The target is ArsC, an enzyme that reduces arsenate to arsenite, here from an unclassified Microbulbifer. The binding site consists of a loop, the helix that follows it, and part of a second loop beyond.

Target sequence: MKSVLVLCTGNSCRSIMAEALINTLAEEKYIAKSAGSAPVGFVHPKSIEVLKQHGIDTKELHSKSWDEFQGMHFDVVISVCDQNDSKPCPLFFGKHKKLNWNTPDPDKKEGTGDEIKAAFKKTFNFLKSKIEEELL

The starting design is a helical minibinder of 94 residues: QSIDEILERFEQRIEERDELARQFLELLRRAAAGDRRAVSQLRKLRRVLEDELTPRQLEAAREVIELVAEPGPERDERALRAAVRRVVAALREQ

Nothing here comes from a binding experiment; every structure and every outcome is a computed prediction.

The target's first loop runs from Pro39 to His44 and includes the aromatic Phe42. Its helix presents Pro45, Lys46, Ile48 and Lys52, and its second loop adds Thr58 and Lys59. The starting binder meets this surface with Glu19, Leu20 and Gln23 from helix 2, and with Gln41, Lys44, Leu45 and Val48 from helix 3. Each step makes one or more swaps in the incumbent, the best design so far, and is judged against it.

Step 1 makes the swap R17D in the binder loop before helix 2, and predicted binding is improved. Arg17 has no stable contact with the target, whereas Asp17 forms a backbone hydrogen bond with target Lys52. With target Lys59 also nearby, a negative side chain plausibly suits this patch better than a positive one. The swap is kept.

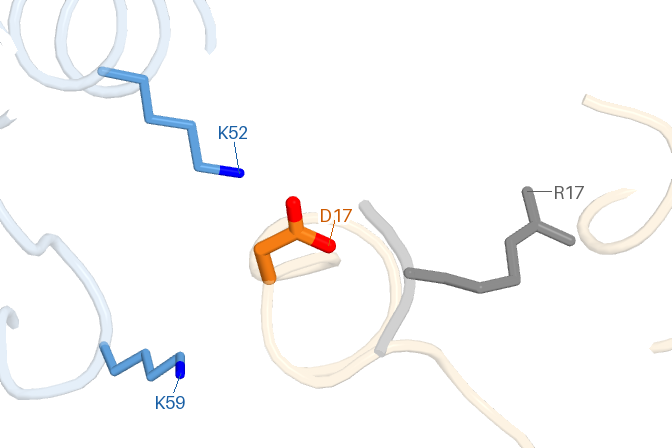
R17D is shown near target Lys52 and Lys59, with the old binder laid onto the new pose, the old side chain gray, the new one orange and target residues blue. Here and below, any dashes link polar atoms that lie close in one sampled model; a bond that most other predictions lack is treated as absent in the text.

Step 2 pairs E15D, in the same loop, with L20I in helix 2, and comes out ahead in the prediction. Binder position 15 makes no lasting contact with either acid in place. Leu20 no longer rests steadily on target Pro45 in the incumbent, and Ile20 restores that packing. Isoleucine branches close to the backbone and may fit the proline ring better, although neither swap is tested alone. Both are carried forward.

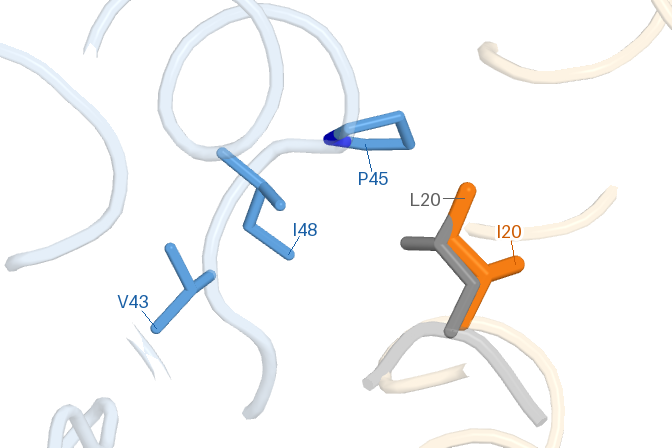
L20I appears with target Val43, Pro45 and Ile48.

Step 3 tries I20V with L49V, in the loop after helix 3, and predicted binding is reduced. Both binder positions still touch target Pro45, but binder Glu19 loses its packing on target Thr58 and Lys59. The shorter valines may fill the space around the proline less well and change how helix 2 sits. The incumbent stays.

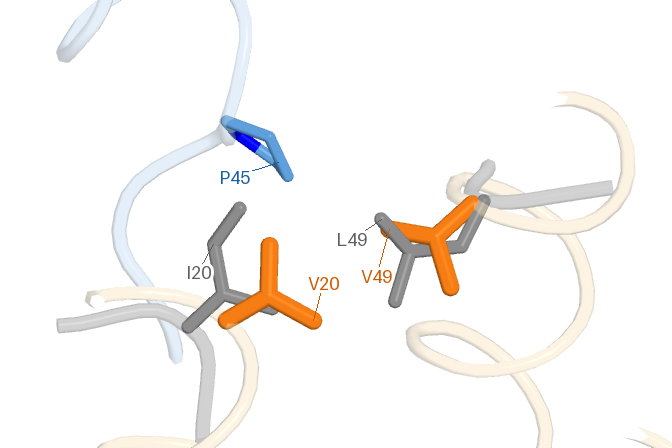
I20V and L49V are drawn beside target Pro45.

In step 4, I20M, Q23L and L45F together leave predicted binding essentially unchanged. The binder's Met20 keeps contact with target Pro45, and its Phe45 lies against target Phe42 and Pro45 as the leucine does. Binder Leu23 cannot make the glutamine's hydrogen bond to the backbone of target Val43, and settles on Phe42 and Pro45. The pose shifts, drawing binder Glu19 toward target Pro45 and Glu49 and breaking the bond between binder Asp17 and target Lys52. Gains and losses appear to cancel, and the swaps are not kept.

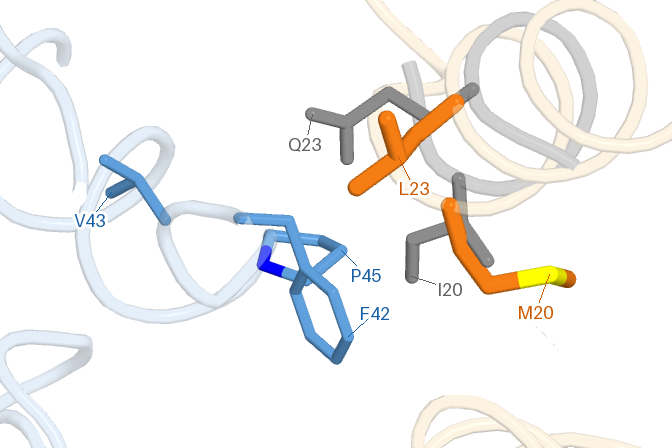
Q23L and I20M are shown with target Phe42, Val43 and Pro45, the old binder laid onto the new pose.

Step 5 combines D17L with Q41Y, K44L and V48I in helix 3, and falls far behind in the prediction. Binder Leu17 gives up the hydrogen bond to target Lys52. Binder Leu44 keeps target Phe42 but loses the lysine's packing on Val40 and its salt bridge with Asp107. Binder Tyr41 bonds to the backbone of target Pro39 instead of Val40, while position 48 keeps the same partners. The lost polar contacts are a likely cost, but no single swap can be blamed, and all are discarded.

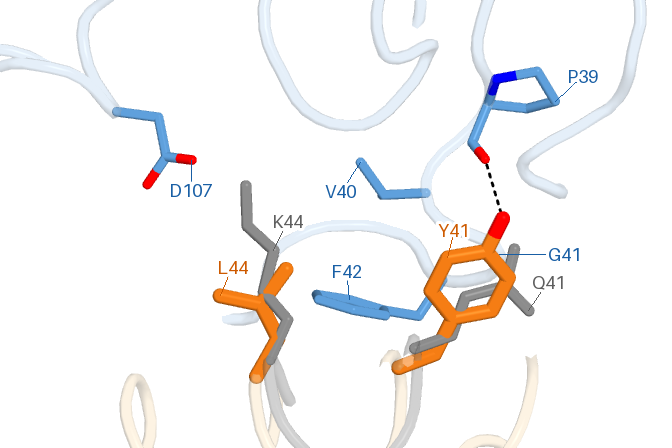
Q41Y and K44L appear with target Pro39, Val40, Gly41, Phe42 and Asp107.

Step 6, V48D with L49G, is predicted to destabilize the complex severely. In the incumbent, Val48 sits against target Phe42, His44 and Pro45, and Leu49 also covers that proline. The variant cannot be placed on the target with confidence, so its contacts are unknown. Burying a charge is generally costly, and glycine offers no side chain for packing, so either swap could be responsible. Neither is kept.

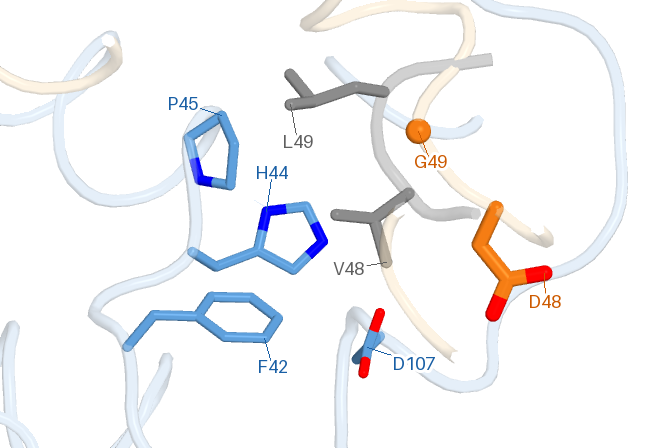
V48D and L49G are laid onto the earlier design's pose, near target Phe42, His44, Pro45 and Asp107.

Step 7 introduces L27A in helix 2 along with K44E, L45Y and L49F, and predicted binding is greatly reduced. Beforehand, the binder's Leu27, Lys44 and Leu45 all touch target Phe42, and its Leu49 touches Pro45. Afterward, no reliable pose emerges. Glutamate at binder position 44 might repel target Asp107, and the other swaps reshape a nonpolar surface, but these effects cannot be separated. The incumbent stands.

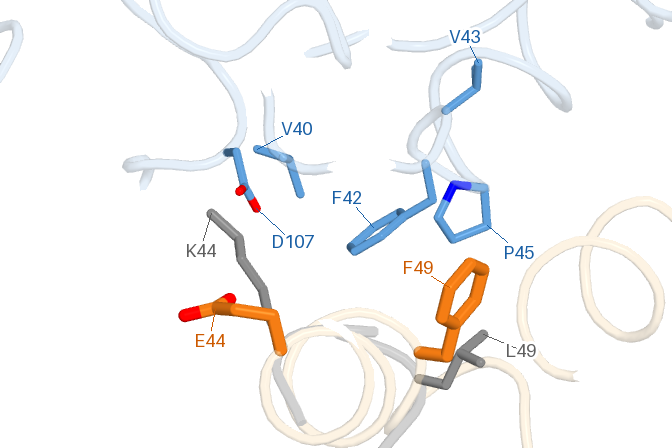
L49F and K44E are drawn with target Val40, Phe42, Val43, Pro45 and Asp107.

Step 8 brings in E19I, K44R and E52D, which together are predicted to stabilize the complex. Binder Glu19 has a salt bridge with target Lys52 and a hydrogen bond to Thr58. Ile19 gives up both, keeps the packing on target Thr58 and Lys59, and reaches the target's Ile48, which suggests that this spot rewards a nonpolar side chain. Binder Arg44 preserves the lysine's contacts, including the bridge to target Asp107. In the loop after helix 3, the shorter Asp52 only grazes target Lys46, with which the glutamate forms a salt bridge. All three swaps join the incumbent.

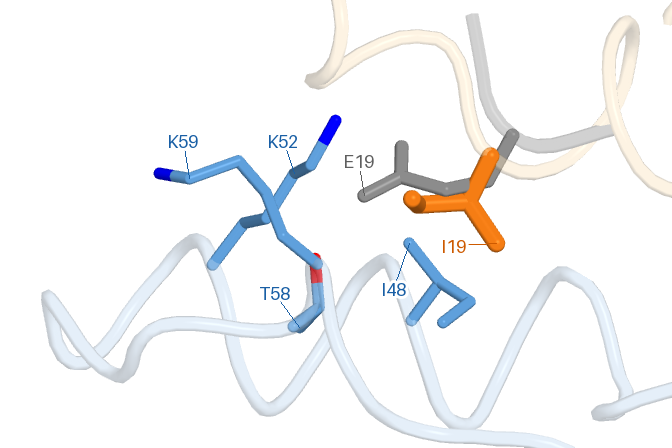
E19I is shown among target Ile48, Lys52, Thr58 and Lys59.

With the loop swaps E16H and L49F, step 9 comes out behind in the prediction. Binder His16 lacks the glutamate's contact with target Lys59, while binder Phe49 still meets target Pro45. The binder's Asp17 loses its bond to target Lys52, and its Ile19 trades target Thr58 and Lys59 for Leu61. A new hydrogen bond from binder Arg22 to the backbone of target Lys59 apparently does not compensate, and the pair is dropped.

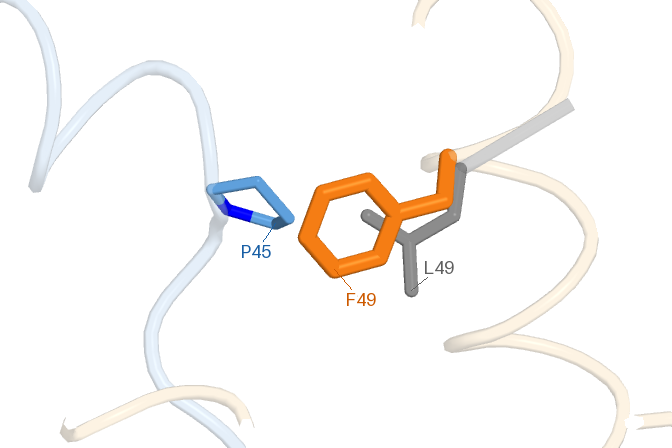
L49F appears next to target Pro45.

Step 10 makes the single swap L27S, and predicted binding is sharply reduced. Binder Leu27 leans on target Phe42, whereas the small, polar serine makes no steady contact. Binder Gln41 also loses its hydrogen bond to the backbone of target Val40, though binder Glu16 gains a salt bridge with target Lys59. The leucine probably helps enclose the aromatic ring and may also brace the binder's own helices. It stays in place.

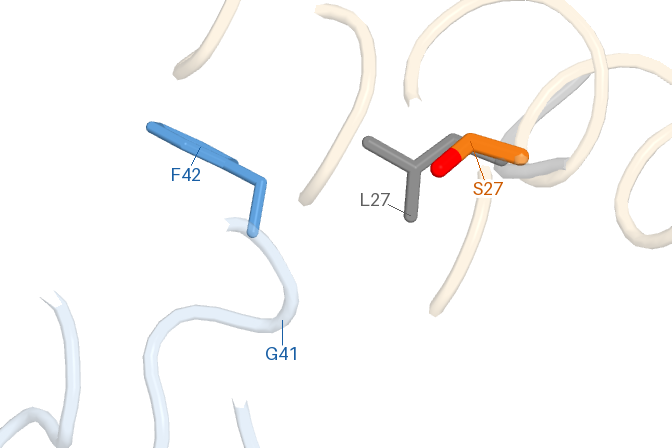
L27S is drawn with target Gly41 and Phe42.

Step 11 tests A21R in helix 2, and predicted binding is about the same. Neither side chain engages the target, so this position seems to have room for a long, charged residue. The swap is not adopted.

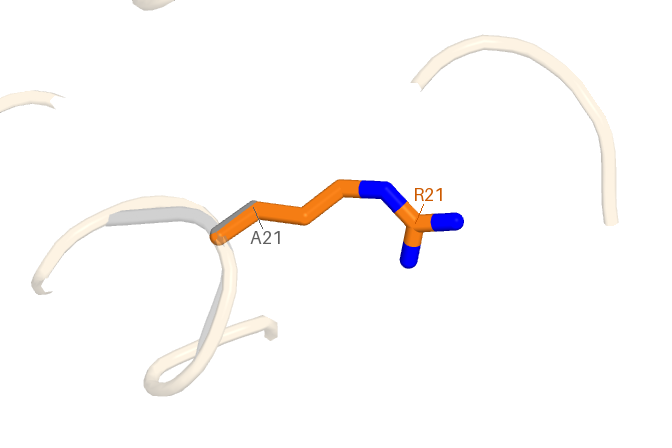
A21R is shown with no target residue close enough to draw.

Step 12 couples I20Y with V48N and lands far behind in the prediction. In the incumbent, Ile20 rests on target Pro45, and Val48 on target His44 and Pro45. The variant's placement is too uncertain to read contacts from. Tyrosine may be too bulky beside the proline, or asparagine too polar, as aspartate may be in step 6. Both swaps are rejected.

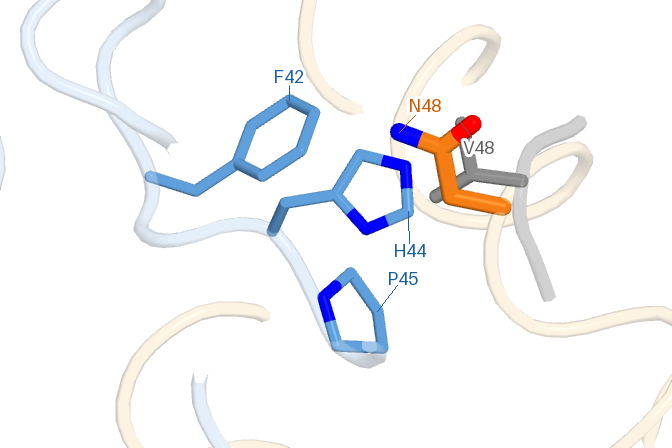
V48N appears with target Phe42, His44 and Pro45.

In step 13, I19E and R44D are predicted to destabilize the complex. Binder Glu19 recovers its salt bridge with target Lys52 and forms hydrogen bonds to Thr58 and the Lys59 backbone, but it leaves target Ile48 and sits near the like charge of Asp57. Binder Asp44 keeps target Phe42 while losing Val40 and the bridge to Asp107. Either swap could carry the cost, so added polar contacts do not guarantee a better design. The incumbent is retained.

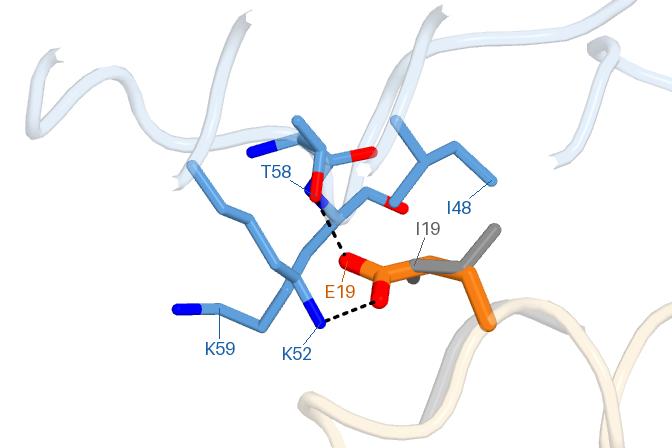
I19E is drawn among target Ile48, Lys52, Thr58 and Lys59.

Step 14 makes D4A in helix 1, A21R in helix 2, R46Y in helix 3 and L53F in the following loop, and predicted binding is improved. None of these positions holds a contact with the target before or after. Elsewhere, binder Asp51 gains a salt bridge with target Lys46, while the binder loses Gln41's hydrogen bond, Arg44's salt bridge and Leu49's packing. The contacts do not readily explain the gain, which may arise within the binder's own fold. All four swaps are carried forward, though A21R alone makes no clear difference in step 11.

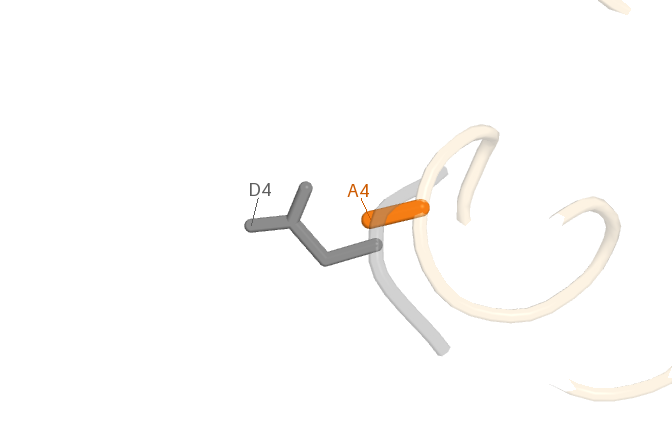
D4A is shown without target residues, as none lies close enough.

Step 15 tries the loop swaps I14L and G72P with A60L in helix 4, and finishes level in the prediction. Old and new side chains alike lack steady contact with the target, which fits the neutral result. The incumbent remains.

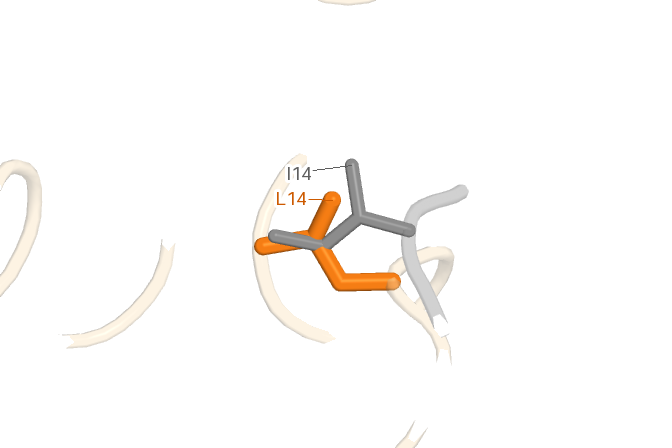
I14L appears with no target residue in drawing range.

Step 16 reverses two charges with R37E in helix 3 and D51K in the following loop, and predicted binding is reduced. Binder position 37 is off the interface in both forms. Binder Lys51 loses the aspartate's salt bridge with target Lys46, the likeliest cause, since one lysine cannot pair that way with another. New packing by binder Leu27 on target Phe42 and binder Asp52 on target Pro45 does not rescue the variant, which is set aside.

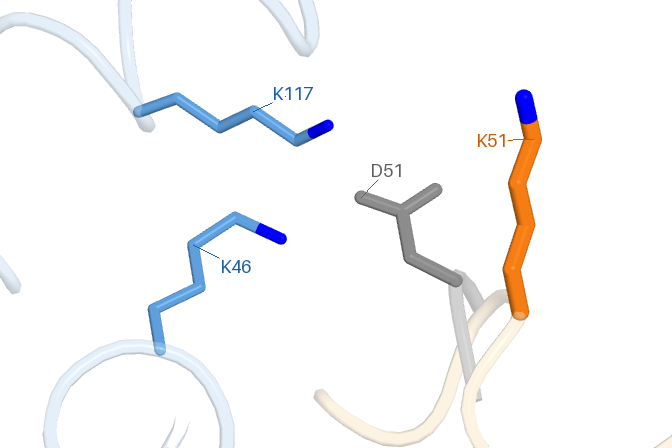
D51K is drawn with target Lys46 and Lys117.

Step 17, G72P with R92L in helix 5, leaves predicted binding effectively unchanged. Neither binder position engages the target before or after, and neither swap is kept.

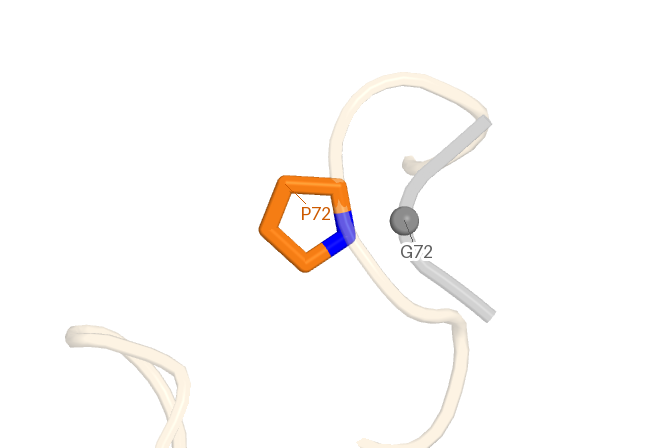
G72P is shown with no target residue near enough to include.

Step 18 combines E16Q, L45F and D52L, and comes out behind in the prediction. Binder position 16 only brushes target Lys59 either way. Binder Phe45 keeps target Phe42 but loses Pro45, on which binder Leu52 now packs more fully than the aspartate does. The salt bridge from binder Asp51 to target Lys46 also disappears. That loss echoes step 16 and may matter, while L45F, also part of the neutral step 4, cannot be singled out. The swaps are discarded.

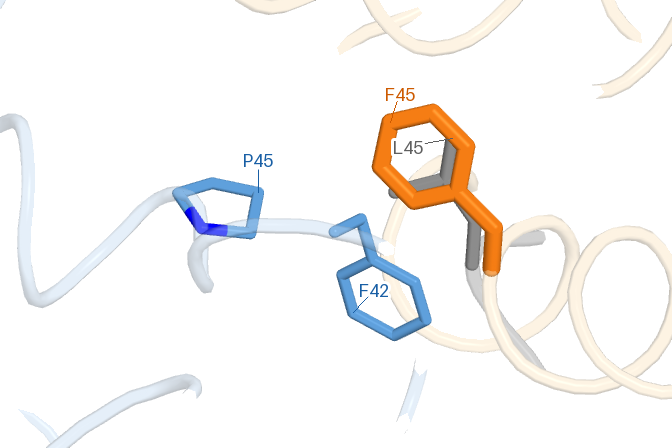
L45F appears with target Phe42 and Pro45.

The best design overall is the incumbent from step 14. It carries D4A, E15D, R17D, E19I, L20I, A21R, K44R, R46Y, E52D and L53F. Its predicted binding is greatly improved over the start, and its interface is modelled with confidence.

Final sequence: QSIAEILERFEQRIDEDDIIRRQFLELLRRAAAGDRRAVSQLRRLYRVLEDDFTPRQLEAAREVIELVAEPGPERDERALRAAVRRVVAALREQ

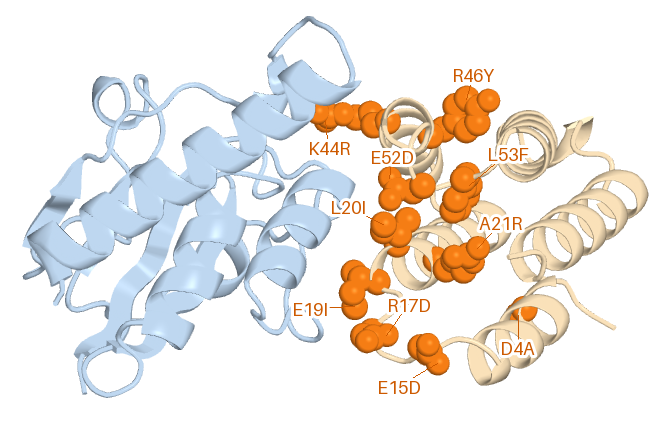
The whole final complex shows the target in pale blue and the binder in pale orange, with side chains that differ from the start as orange spheres.

Against this target, the predictions favor a nonpolar surface around Phe42 and Pro45, built from the binder's Ile20, Leu45 and Val48. They also favor leucine at binder position 27, where serine is very costly, even though the leucine's contact with target Phe42 comes and goes between models. Along the target's first loop, binder Gln23 supplies a hydrogen bond to the Val43 backbone, and the long side chains of binder Gln41 and Arg44 add packing.

At the edges, the favored design places isoleucine at binder position 19 against target Ile48, Thr58 and Lys59, with aspartates near the target's lysines: binder Asp17 by Lys52 and Lys59, and binder Asp51 by Lys46. The warnings, apart from Ser27, come from combined swaps and are less certain. On that evidence, the predictions disfavor polar residues at binder position 48, acids at 44, tyrosine at 20, lysine at 51, and either smaller or aromatic replacements for Leu49.